User: I'm looking at a 66-residue minibinder against pyridoxine/pyridoxamine 5'-phosphate oxidase from Oceanospirillaceae, an enzyme that makes the active form of vitamin B6.
The target sequence, possibly one domain of the protein: MVNLGDIRRQYTQGRLDEETAADDPMTQFHAWFEQYRDTEPLEPTIMTVASVDSEGMPWQRVLLLKAYDGDGFVFFTNYESNKGQHFTNTGKASLHFFWMEMERQVEVQGTIEKISREETAEYFHSRPRQSQLGAWASAQSRPLDNRAQLEQAFADVSAQYENEEVPVPDHWGGFRVTPTRMEFWQGGEHRLHDRVEYQPQADGSWKKQRLNP
The starting binder: SLSERFKTRRELYFWASEAFSGVPPFDNDLLFDLAFDDVPEDDDGLDEKFVRIVEEFAREFLGINV

Predicted complex (target, then binder):
Amino acid sequence: MVNLGDIRRQYTQGRLDEETAADDPMTQFHAWFEQYRDTEPLEPTIMTVASVDSEGMPWQRVLLLKAYDGDGFVFFTNYESNKGQHFTNTGKASLHFFWMEMERQVEVQGTIEKISREETAEYFHSRPRQSQLGAWASAQSRPLDNRAQLEQAFADVSAQYENEEVPVPDHWGGFRVTPTRMEFWQGGEHRLHDRVEYQPQADGSWKKQRLNP
Amino acid sequence: SLSERFKTRRELYFWASEAFSGVPPFDNDLLFDLAFDDVPEDDDGLDEKFVRIVEEFAREFLGINV
Repeated sequence: MVNLGDIRRQYTQGRLDEETAADDPMTQFHAWFEQYRDTEPLEPTIMTVASVDSEGMPWQRVLLLKAYDGDGFVFFTNYESNKGQHFTNTGKASLHFFWMEMERQVEVQGTIEKISREETAEYFHSRPRQSQLGAWASAQSRPLDNRAQLEQAFADVSAQYENEEVPVPDHWGGFRVTPTRMEFWQGGEHRLHDRVEYQPQADGSWKKQRLNP
Repeated sequence: SLSERFKTRRELYFWASEAFSGVPPFDNDLLFDLAFDDVPEDDDGLDEKFVRIVEEFAREFLGINV
């Protein structure tokens, strides 16, 4: 018999001090993201994205972050998917970044809205043609019975737009999550983890607050 | 190795889409972006990054070495 009850994780990778953390949480996110990229992870943009359906049930999935700036976080999807409908109906989302190698986590709660069609078109056409064709071929949130069905959809769309610019599908586009709260978590020795919460203030600044472990 | 089993990026993508179908937390957007997001339009060759990511996901979420 193997007893797993005594296995305890040791946290040794660093500290987070609210006095030296950036005043703006997007600046702080950028600093941590760049440090994470320096560890050369296989896919640094992985995040878990949560949505809430019309009955109040939370849903989650793993997506890739495509952009961020001072105004928040951007990703792209099929607007008619379950997640797309949830975001449109509720205007709420949360993001979670789990950077195990650094013993760090970032949580984002925010409002979510579609980006402009101009912004979506700029991104769509910047991507490889196969990506553009795939936005048409993929049946987001619909059951895909088998591999052959997906292969046929891709072939059909490729033939349809052969030698033409691929139009942006109305059902495909970007969302921006604008933070209404962010938390930075750093694993610490003896489970004395550092937690720094950011909350927006009326004057456009952010209040930083250390939280109990 | 998946690089020995598949010749093209699209072949691996189609296999992965079926293999991870219905496996939380996977989403069609995730696999598609991994397969096609950073590849020049005229390159359908297998990308080492994509192969490694799919092999890692298969190990972690399907419990198989591929």
How does the starting design sit?

Advisor: As three helices, each touching a different patch. A structure prediction model produced both the poses and the binding outcomes discussed here; none of them was measured. In the starting pose, the binder's helix 1 lays Tyr13 and Phe14 on the target's Leu150 and Phe154, with Glu18 beside Arg147. The loop after it pairs Pro25 with Val62, backbone to backbone, and points Asp27 at Lys83. Helix 2 sets Leu30 and Leu34 on Val62 and Leu64, and Phe32 and Phe36 near Ser131, while Asp33 and Asp37 face Lys66. Helix 3 reaches Leu42 and Glu43 through Lys49, Arg52 and Ile53. That design is the first reference.

User: Take F26I and F32I together. Phe26, in the loop, has no steady target contact; Phe32, on helix 2, lies on the target's Ser131 and Gly134. Would this pair make the binder better?

Advisor: Probably, yes; the pair is predicted to bind better, so both isoleucines enter the reference. Ile32 keeps Gly134 but lets go of Ser131, and Ile26 still touches nothing steadily. Elsewhere, Arg10 gains an H-bond to Gln130, Asn28 one to Ser138, and Glu18 one to the backbone of Arg147, while Pro25 and Leu34 lose their packing on Val62 and Leu64. A smaller greasy side chain may suit the surface around Gly134, though the two swaps aren't separated.

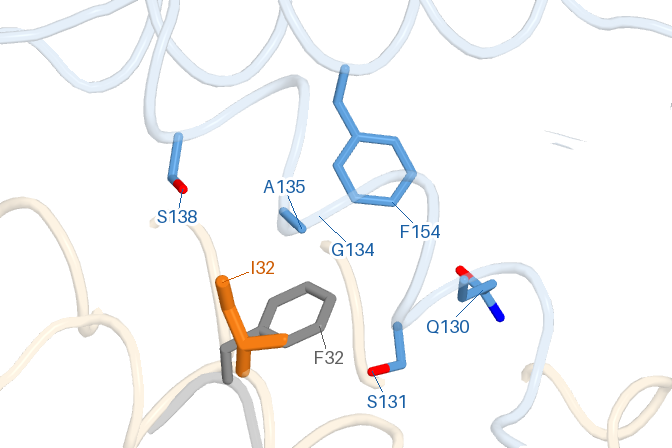
F32I beside the target's Ser131, Gly134 and Phe154, with the old side chain in gray, the new one in orange and target residues in blue. The close-ups each come from a single predicted structure, whose polar contacts are dashed; some don't hold up in repeat predictions, and the text doesn't count them.

User: Next, E11G with E41W. Glu11 on helix 1 only grazes Arg147, and Glu41, in the loop after helix 2, rests on Arg129. What's the effect on binding to the target?

Advisor: Negative: the prediction is worse, and the reference stays put. Trp41 still lies on Arg129 and Gly11 still grazes Arg147, but Asp27 loses Arg61 and Leu63, and Asp33 loses its packing on Lys66. Both swaps remove a negative charge near an arginine, which may be part of the cost.

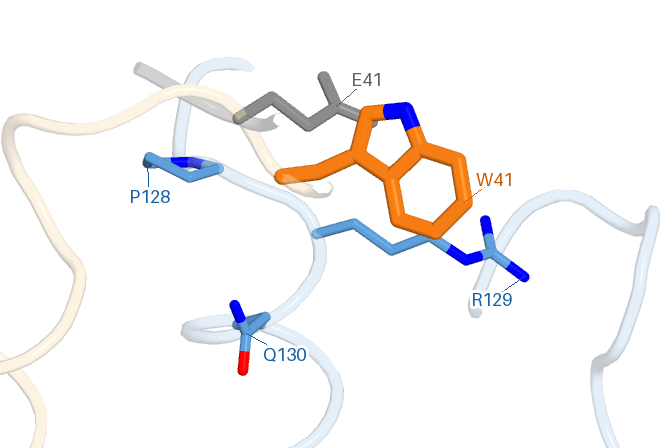
E41W beside the target's Pro128, Arg129 and Gln130.

User: What about W15Y plus F36Y? Trp15 on helix 1 brushes Arg147. Phe36 on helix 2 now covers Gln130, Ser131 and Phe154. Does the pair do anything to binding at all?

Advisor: Yes, it is predicted to weaken it, so the reference is unchanged. Tyr15 brushes Arg147 just as Trp15 did. Tyr36 keeps Gln130 and Ser131 but loses Phe154, perhaps because its added hydroxyl is less at home beside a greasy ring. Asp27 also loses Arg61 and Leu63, and Asn28 trades its H-bond to Ser138 for simple packing.

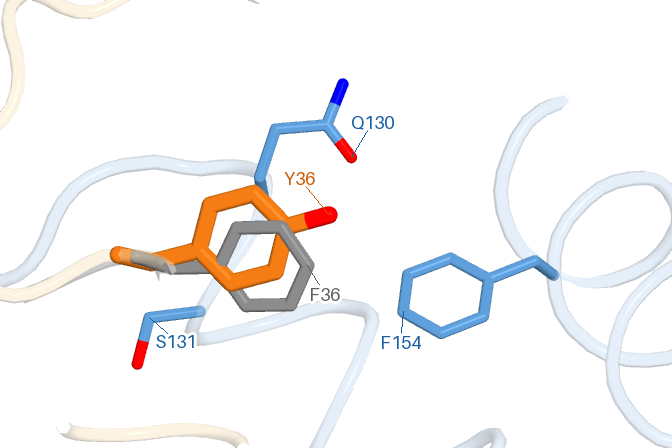
F36Y beside the target's Gln130, Ser131 and Phe154.

User: Staying on helix 1: W15D and S17V. Trp15 brushes Arg147, and Ser17 lightly meets Leu144 and Leu150. Would you expect them to help this binder engage the target?

Advisor: No, they should hinder engagement, and by a large margin in the prediction; the reference holds. Yet the local contacts look richer: Asp15 forms a salt bridge with Arg147, and Val17 packs more firmly on Leu144 and Leu150. The losses are Glu18's H-bond to the backbone of Arg147 and Asp33's packing on Lys66. These contacts don't explain so large a drop.

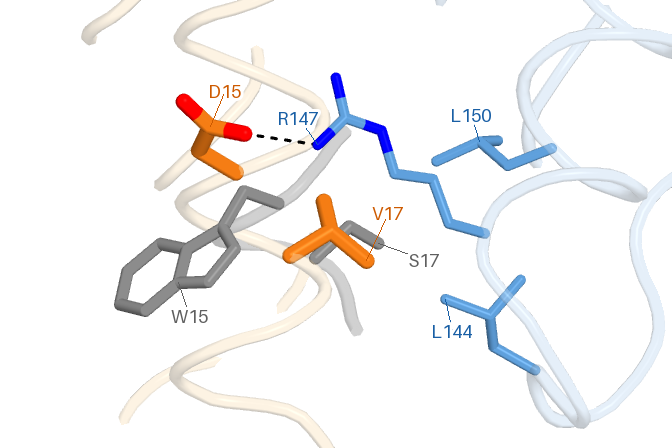
W15D and S17V beside the target's Leu144, Arg147 and Leu150.

User: Now two acids, D27I and D37Q. Asp27 in the first loop packs on Arg61 and Leu63 and has a salt bridge with Lys83. Asp37, at the end of helix 2, has salt bridges with Lys66 and Arg127 and H-bonds to Tyr123 and Ser131. Would losing both make the binder better?

Advisor: Probably not; it looks far worse in the prediction, and the reference keeps both acids. The whole pose shifts. Ile27 finds no steady partner, while residue 37 is left with a backbone H-bond to Ser131 and packing of Gln37 on Trp172. Arg10 picks up Glu151, but Phe14 loses Glu151 and Phe154. The likely reason is charge: three salt bridges to basic target residues disappear.

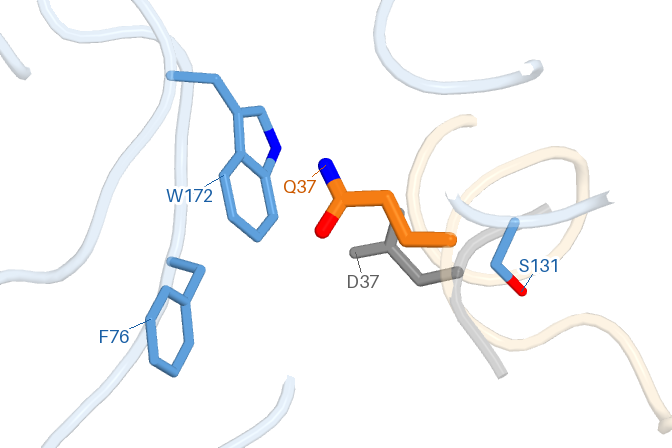
D37Q beside the target's Phe76, Ser131 and Trp172, with the old binder laid onto the new pose.

User: Three at once: Y13F, P25Q and N65D. Tyr13 on helix 1 packs on Leu150, Pro25 in the loop shares paired backbone H-bonds with Val62, and Asn65 near the C-terminus touches nothing steadily. What's the effect on binding?

Advisor: Positive, as predicted, so all three join the reference. Phe13 now reaches Phe154 as well as Leu150, and Gln25 packs on Arg61 while keeping the backbone pairing with Val62. Asp65 still has no steady contact. Ile32 regains Ser131, though Asp27 loses Arg61 and Leu63, and Asp37 its H-bond to Tyr123. Dropping a hydroxyl probably suits the greasy patch at Leu150 and Phe154, but the gain can't be pinned on any one swap.

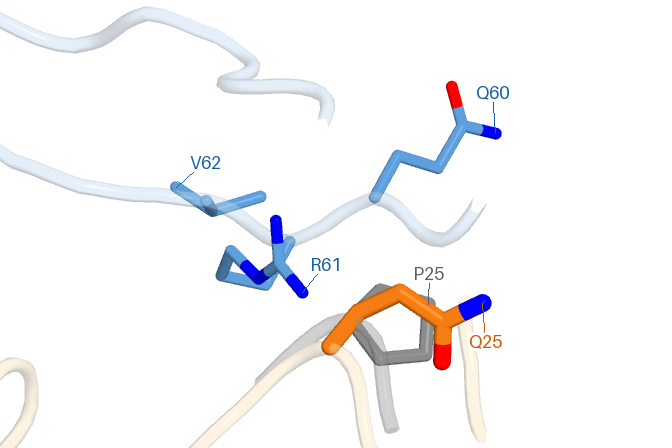
P25Q beside the target's Gln60, Arg61 and Val62.

User: Does E11K with E18F do anything to binding at all? Both sit on helix 1: Glu11 grazes Arg147, and Glu18 packs on Arg147 and H-bonds to its backbone.

Advisor: Yes, it is predicted to weaken it, and the reference stays. Lys11 loses even the light touch. Phe18 packs on Asn146 and Arg147 but gives up the H-bond; Leu30 gains Leu63. Removing two negative charges near Arg147 is a plausible reason.

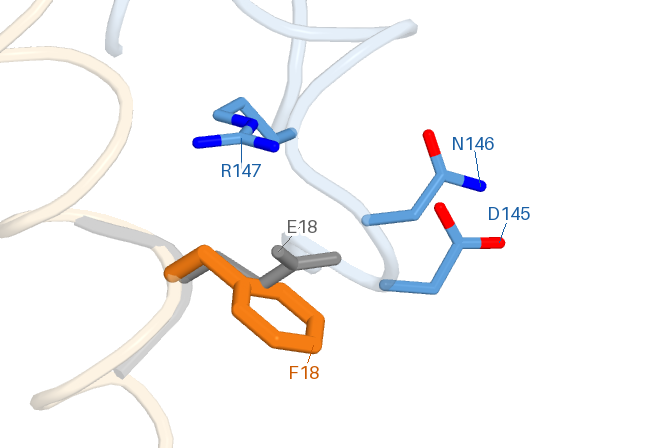
E18F beside the target's Asp145, Asn146 and Arg147.

User: Then E18Y together with D37Y. Glu18 still packs on Arg147 with its backbone H-bond, and Asp37 holds salt bridges to Lys66 and Arg127 plus an H-bond to Ser131. Would you expect the tyrosines to help the binder engage the target?

Advisor: No, they should hinder it badly, according to the prediction, so both acids remain in the reference. Tyr18 packs on Asn146 instead of Arg147, and Tyr37 packs on Arg127 without any salt bridge. Asp38 does move away from the like-charged Glu43, but that relief is evidently not enough. Loss of negative charge facing basic residues again fits the result.

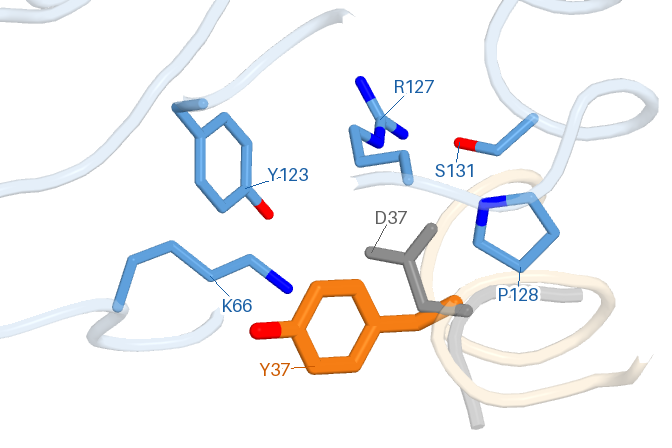
D37Y beside the target's Lys66, Arg127 and Ser131.

User: Would Q25N and E56F make the binder better? Gln25 packs on Arg61 and pairs with Val62 through the backbone; Glu56 on helix 3 just grazes Leu42.

Advisor: Probably not; it looks worse in the prediction, and the reference keeps Gln25 and Glu56. Asn25 holds the Val62 pairing and adds an H-bond to the backbone of Gln60, but loses Arg61. Phe56 has no steady contact, while Glu18 gains Asn146. Asparagine's shorter side chain may cover Arg61 less well.

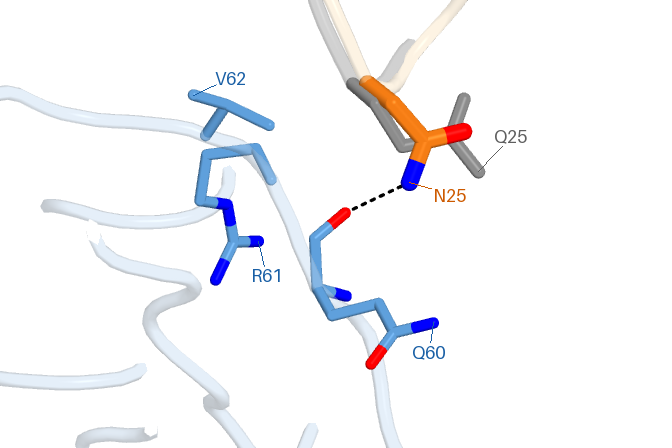
Q25N beside the target's Gln60, Arg61 and Val62.

User: Consider D33S and E41D. Asp33 on helix 2 packs on Leu64 and has salt bridges with Lys66 and Arg127; Glu41 in the second loop packs on Arg129. What's the effect on binding?

Advisor: Positive, by prediction, and both swaps go into the reference. Ser33 keeps only an H-bond to Arg127. Asp41 packs on Pro128 and Arg129 and H-bonds to the backbone of Arg129 and Gln130, and Ile26 now reaches Val62. The new contacts at Asp41 may outweigh the salt bridges lost at residue 33, but the pair was not split.

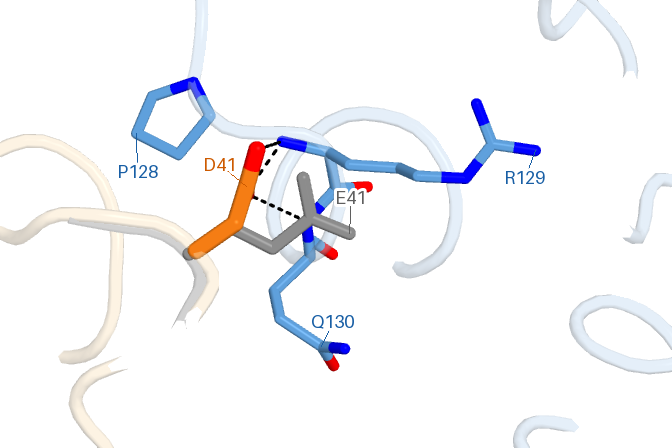
E41D beside the target's Pro128, Arg129 and Gln130.

User: D27M and D29Q: does this pair do anything to binding at all? Asp27 has its salt bridge with Lys83, and Asp29, at the start of helix 2, H-bonds to the backbone of Asn78.

Advisor: Yes, it is predicted to weaken it greatly, so the reference stands. The model no longer settles on a trustworthy placement for the binder, so no new contacts can be read. Losing the negative charge that faces Lys83 is a likely contributor.

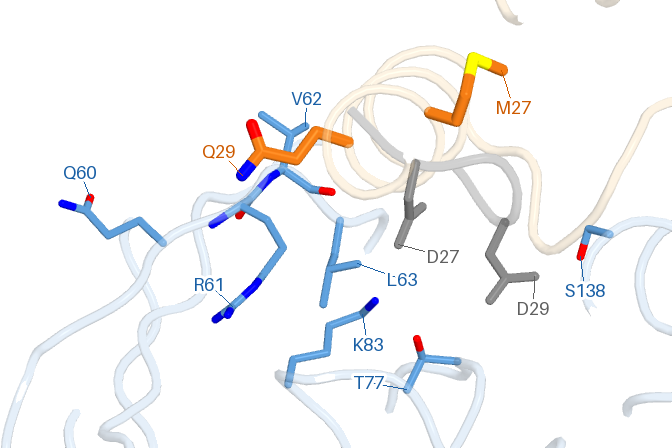
D27M and D29Q near the target's Val62, Thr77 and Lys83, with the variant laid onto the earlier design's pose.

User: Try R10S, G22D and D29E. Arg10 on helix 1 grazes Gln130, Gly22 in the loop touches nothing steadily, and Asp29 H-bonds to the backbone of Asn78. Would you expect these to help engagement?

Advisor: No, engagement seems unaffected in the prediction, and the reference is kept as it was. Ser10 still grazes Gln130, and Asp22 touches nothing. Glu29 gives up Asn78 for a salt bridge with Arg127 and an H-bond and packing on Trp172. Those gains and losses may roughly cancel.

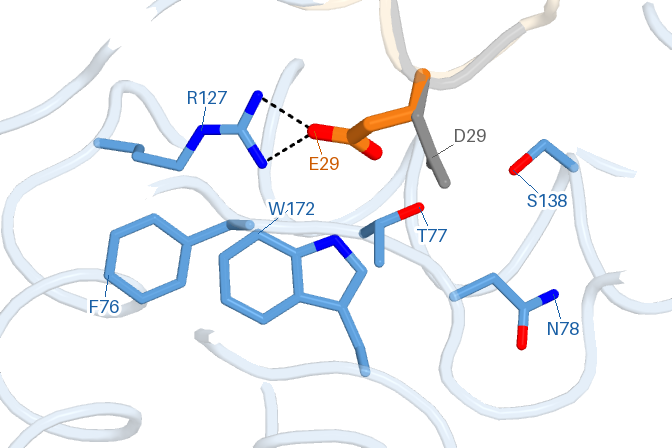
D29E beside the target's Asn78, Arg127 and Trp172.

User: Would F14W with L34Y make the binder better? Phe14 on helix 1 packs on Arg147, Leu150, Glu151 and Phe154; Leu34 on helix 2 packs on Leu64.

Advisor: Probably not; it looks far worse in the prediction, and the reference is unchanged. Trp14 loses Arg147 but keeps the other three. Tyr34 touches Glu43 as well as Leu64, Asp38 moves off Glu43, and Ile26 loses Val62. Both new side chains are bulkier, so crowding is a reasonable guess.

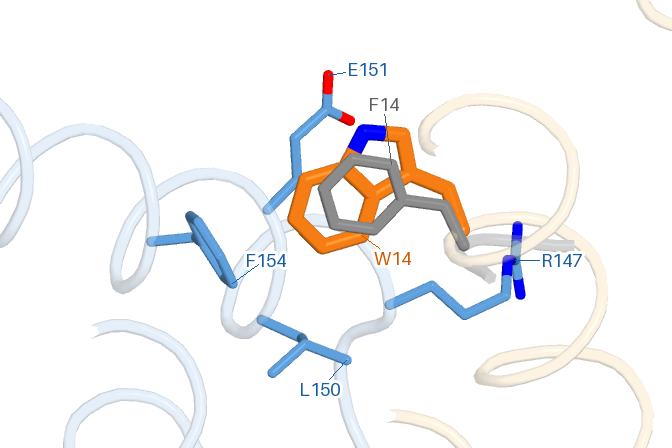
F14W beside the target's Arg147, Leu150, Glu151 and Phe154.

User: E18F again, this time with S33T. Glu18 packs on Arg147, and Ser33 H-bonds to Arg127. What's the effect?

Advisor: Negative, and strongly so in the prediction; Glu18 and Ser33 stay in the reference. Phe18 spreads over Leu144, Asp145, Asn146 and Arg147. Thr33 packs on Leu64 and H-bonds to Lys66 and Arg127. Only Asp29's H-bond to the backbone of Asn78 is lost. The added contacts don't explain the drop, though losing the negative charge beside Arg147 may matter.

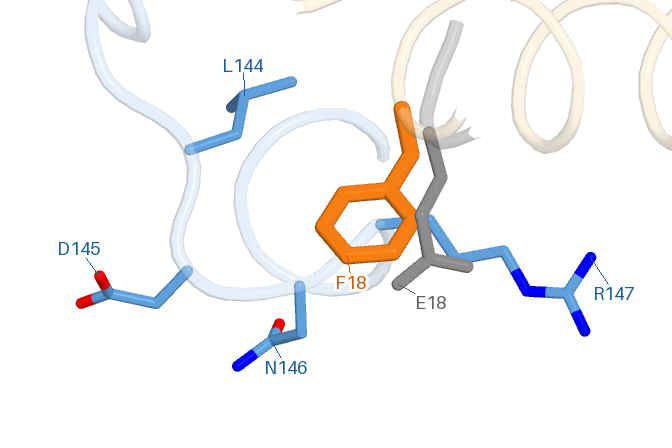
E18F beside the target's Leu144, Asp145, Asn146 and Arg147.

User: Does L34G with D41E do anything to binding? Leu34 packs on Leu64; Asp41 packs on Pro128 and Arg129 and H-bonds to the backbone of Arg129 and Gln130.

Advisor: Yes, it is predicted to weaken it greatly, so the reference doesn't move. Gly34 touches nothing, and Glu41 keeps its packing but loses the H-bond to Gln130. Glu18 gains a salt bridge with Arg147, Arg10 reaches Phe154 and Asp27 reaches Leu63, but Phe13 loses Phe154, Gln25 loses Arg61 and Ile26 loses Val62. The missing greasy side chain over Leu64 is a likely cost.

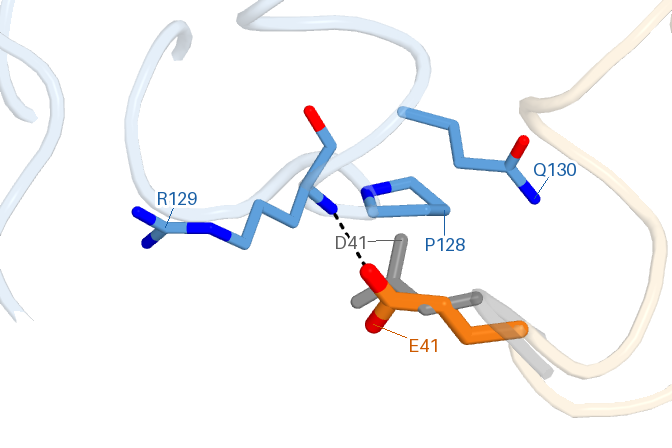
D41E beside the target's Pro128, Arg129 and Gln130.

User: And E18N with L30R? Glu18 packs on Arg147, and Leu30 on helix 2 packs on Val62 and Leu64. Would you expect this step to help?

Advisor: No, it should hinder engagement severely, by the prediction, and the reference remains. Asn18 only skims Asp145, Asn146 and Arg147. Arg30 packs on Val62 and Leu63 and H-bonds to the backbone of Phe76, but leaves Leu64. Leu34 gains Glu43 and Phe57 gains Ile46, while Asp29 loses Asn78. A charged side chain in place of a greasy one probably suits this patch poorly.

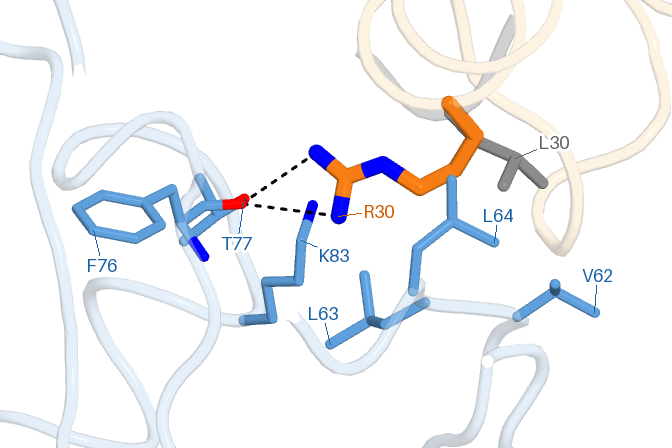
L30R beside the target's Val62, Leu63, Leu64 and Phe76.

User: So which design comes out on top, and what does this target want from a binder?

Advisor: The best is the reference carrying Y13F, P25Q, F26I, F32I, D33S, E41D and N65D, predicted to bind far better than the start.
Its sequence: SLSERFKTRRELFFWASEAFSGVPQIDNDLLISLAFDDVPDDDDGLDEKFVRIVEEFAREFLGIDV

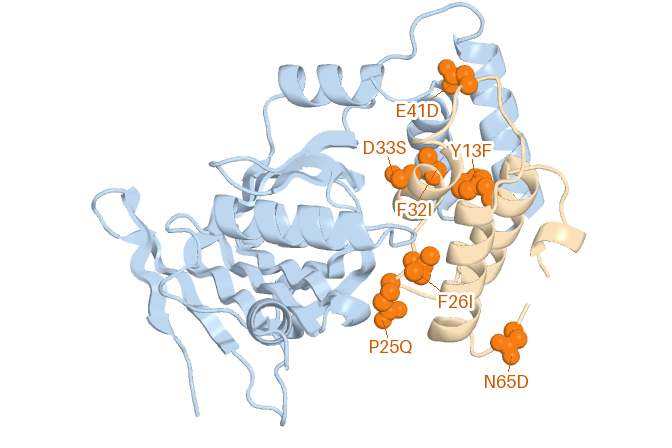
The whole final complex, with the target in pale blue, the binder in pale orange and the side chains that differ from the start as orange spheres.

The predictions favor greasy side chains in two places. On helix 1, Phe13 and Phe14 cover Leu150 and Phe154. On helix 2, Leu30 and Leu34 cover Val62 and Leu64, with Ile32 by Ser131 and Gly134 and Phe36 on Gln130. Avoid charge at 30, and either a bulky tyrosine or a bare glycine at 34.

They also favor acids facing the target's basic residues: Asp27 at Lys83, Asp37 at Lys66 and Arg127, and Glu18 by Arg147. Every swap tried at these three positions came out worse, though always with a partner swap. Residue 33 is an exception, since serine sits in the best design where an acid began. At 29, glutamate came out even with aspartate in a mixed step.

In the loops, Gln25 covers Arg61 while its backbone pairs with Val62, and Asp41 suits the backbone at Arg129 and Gln130; asparagine at 25, and tryptophan or glutamate at 41, appeared only in losing steps. Trp15 is best left alone, although its slight target contact doesn't say why. On helix 3, Lys49, Arg52 and Ile53 hold Leu42 and Glu43 but were never varied, so their importance is untested. Since swaps always came in groups, each of these lessons is a lead rather than a proof.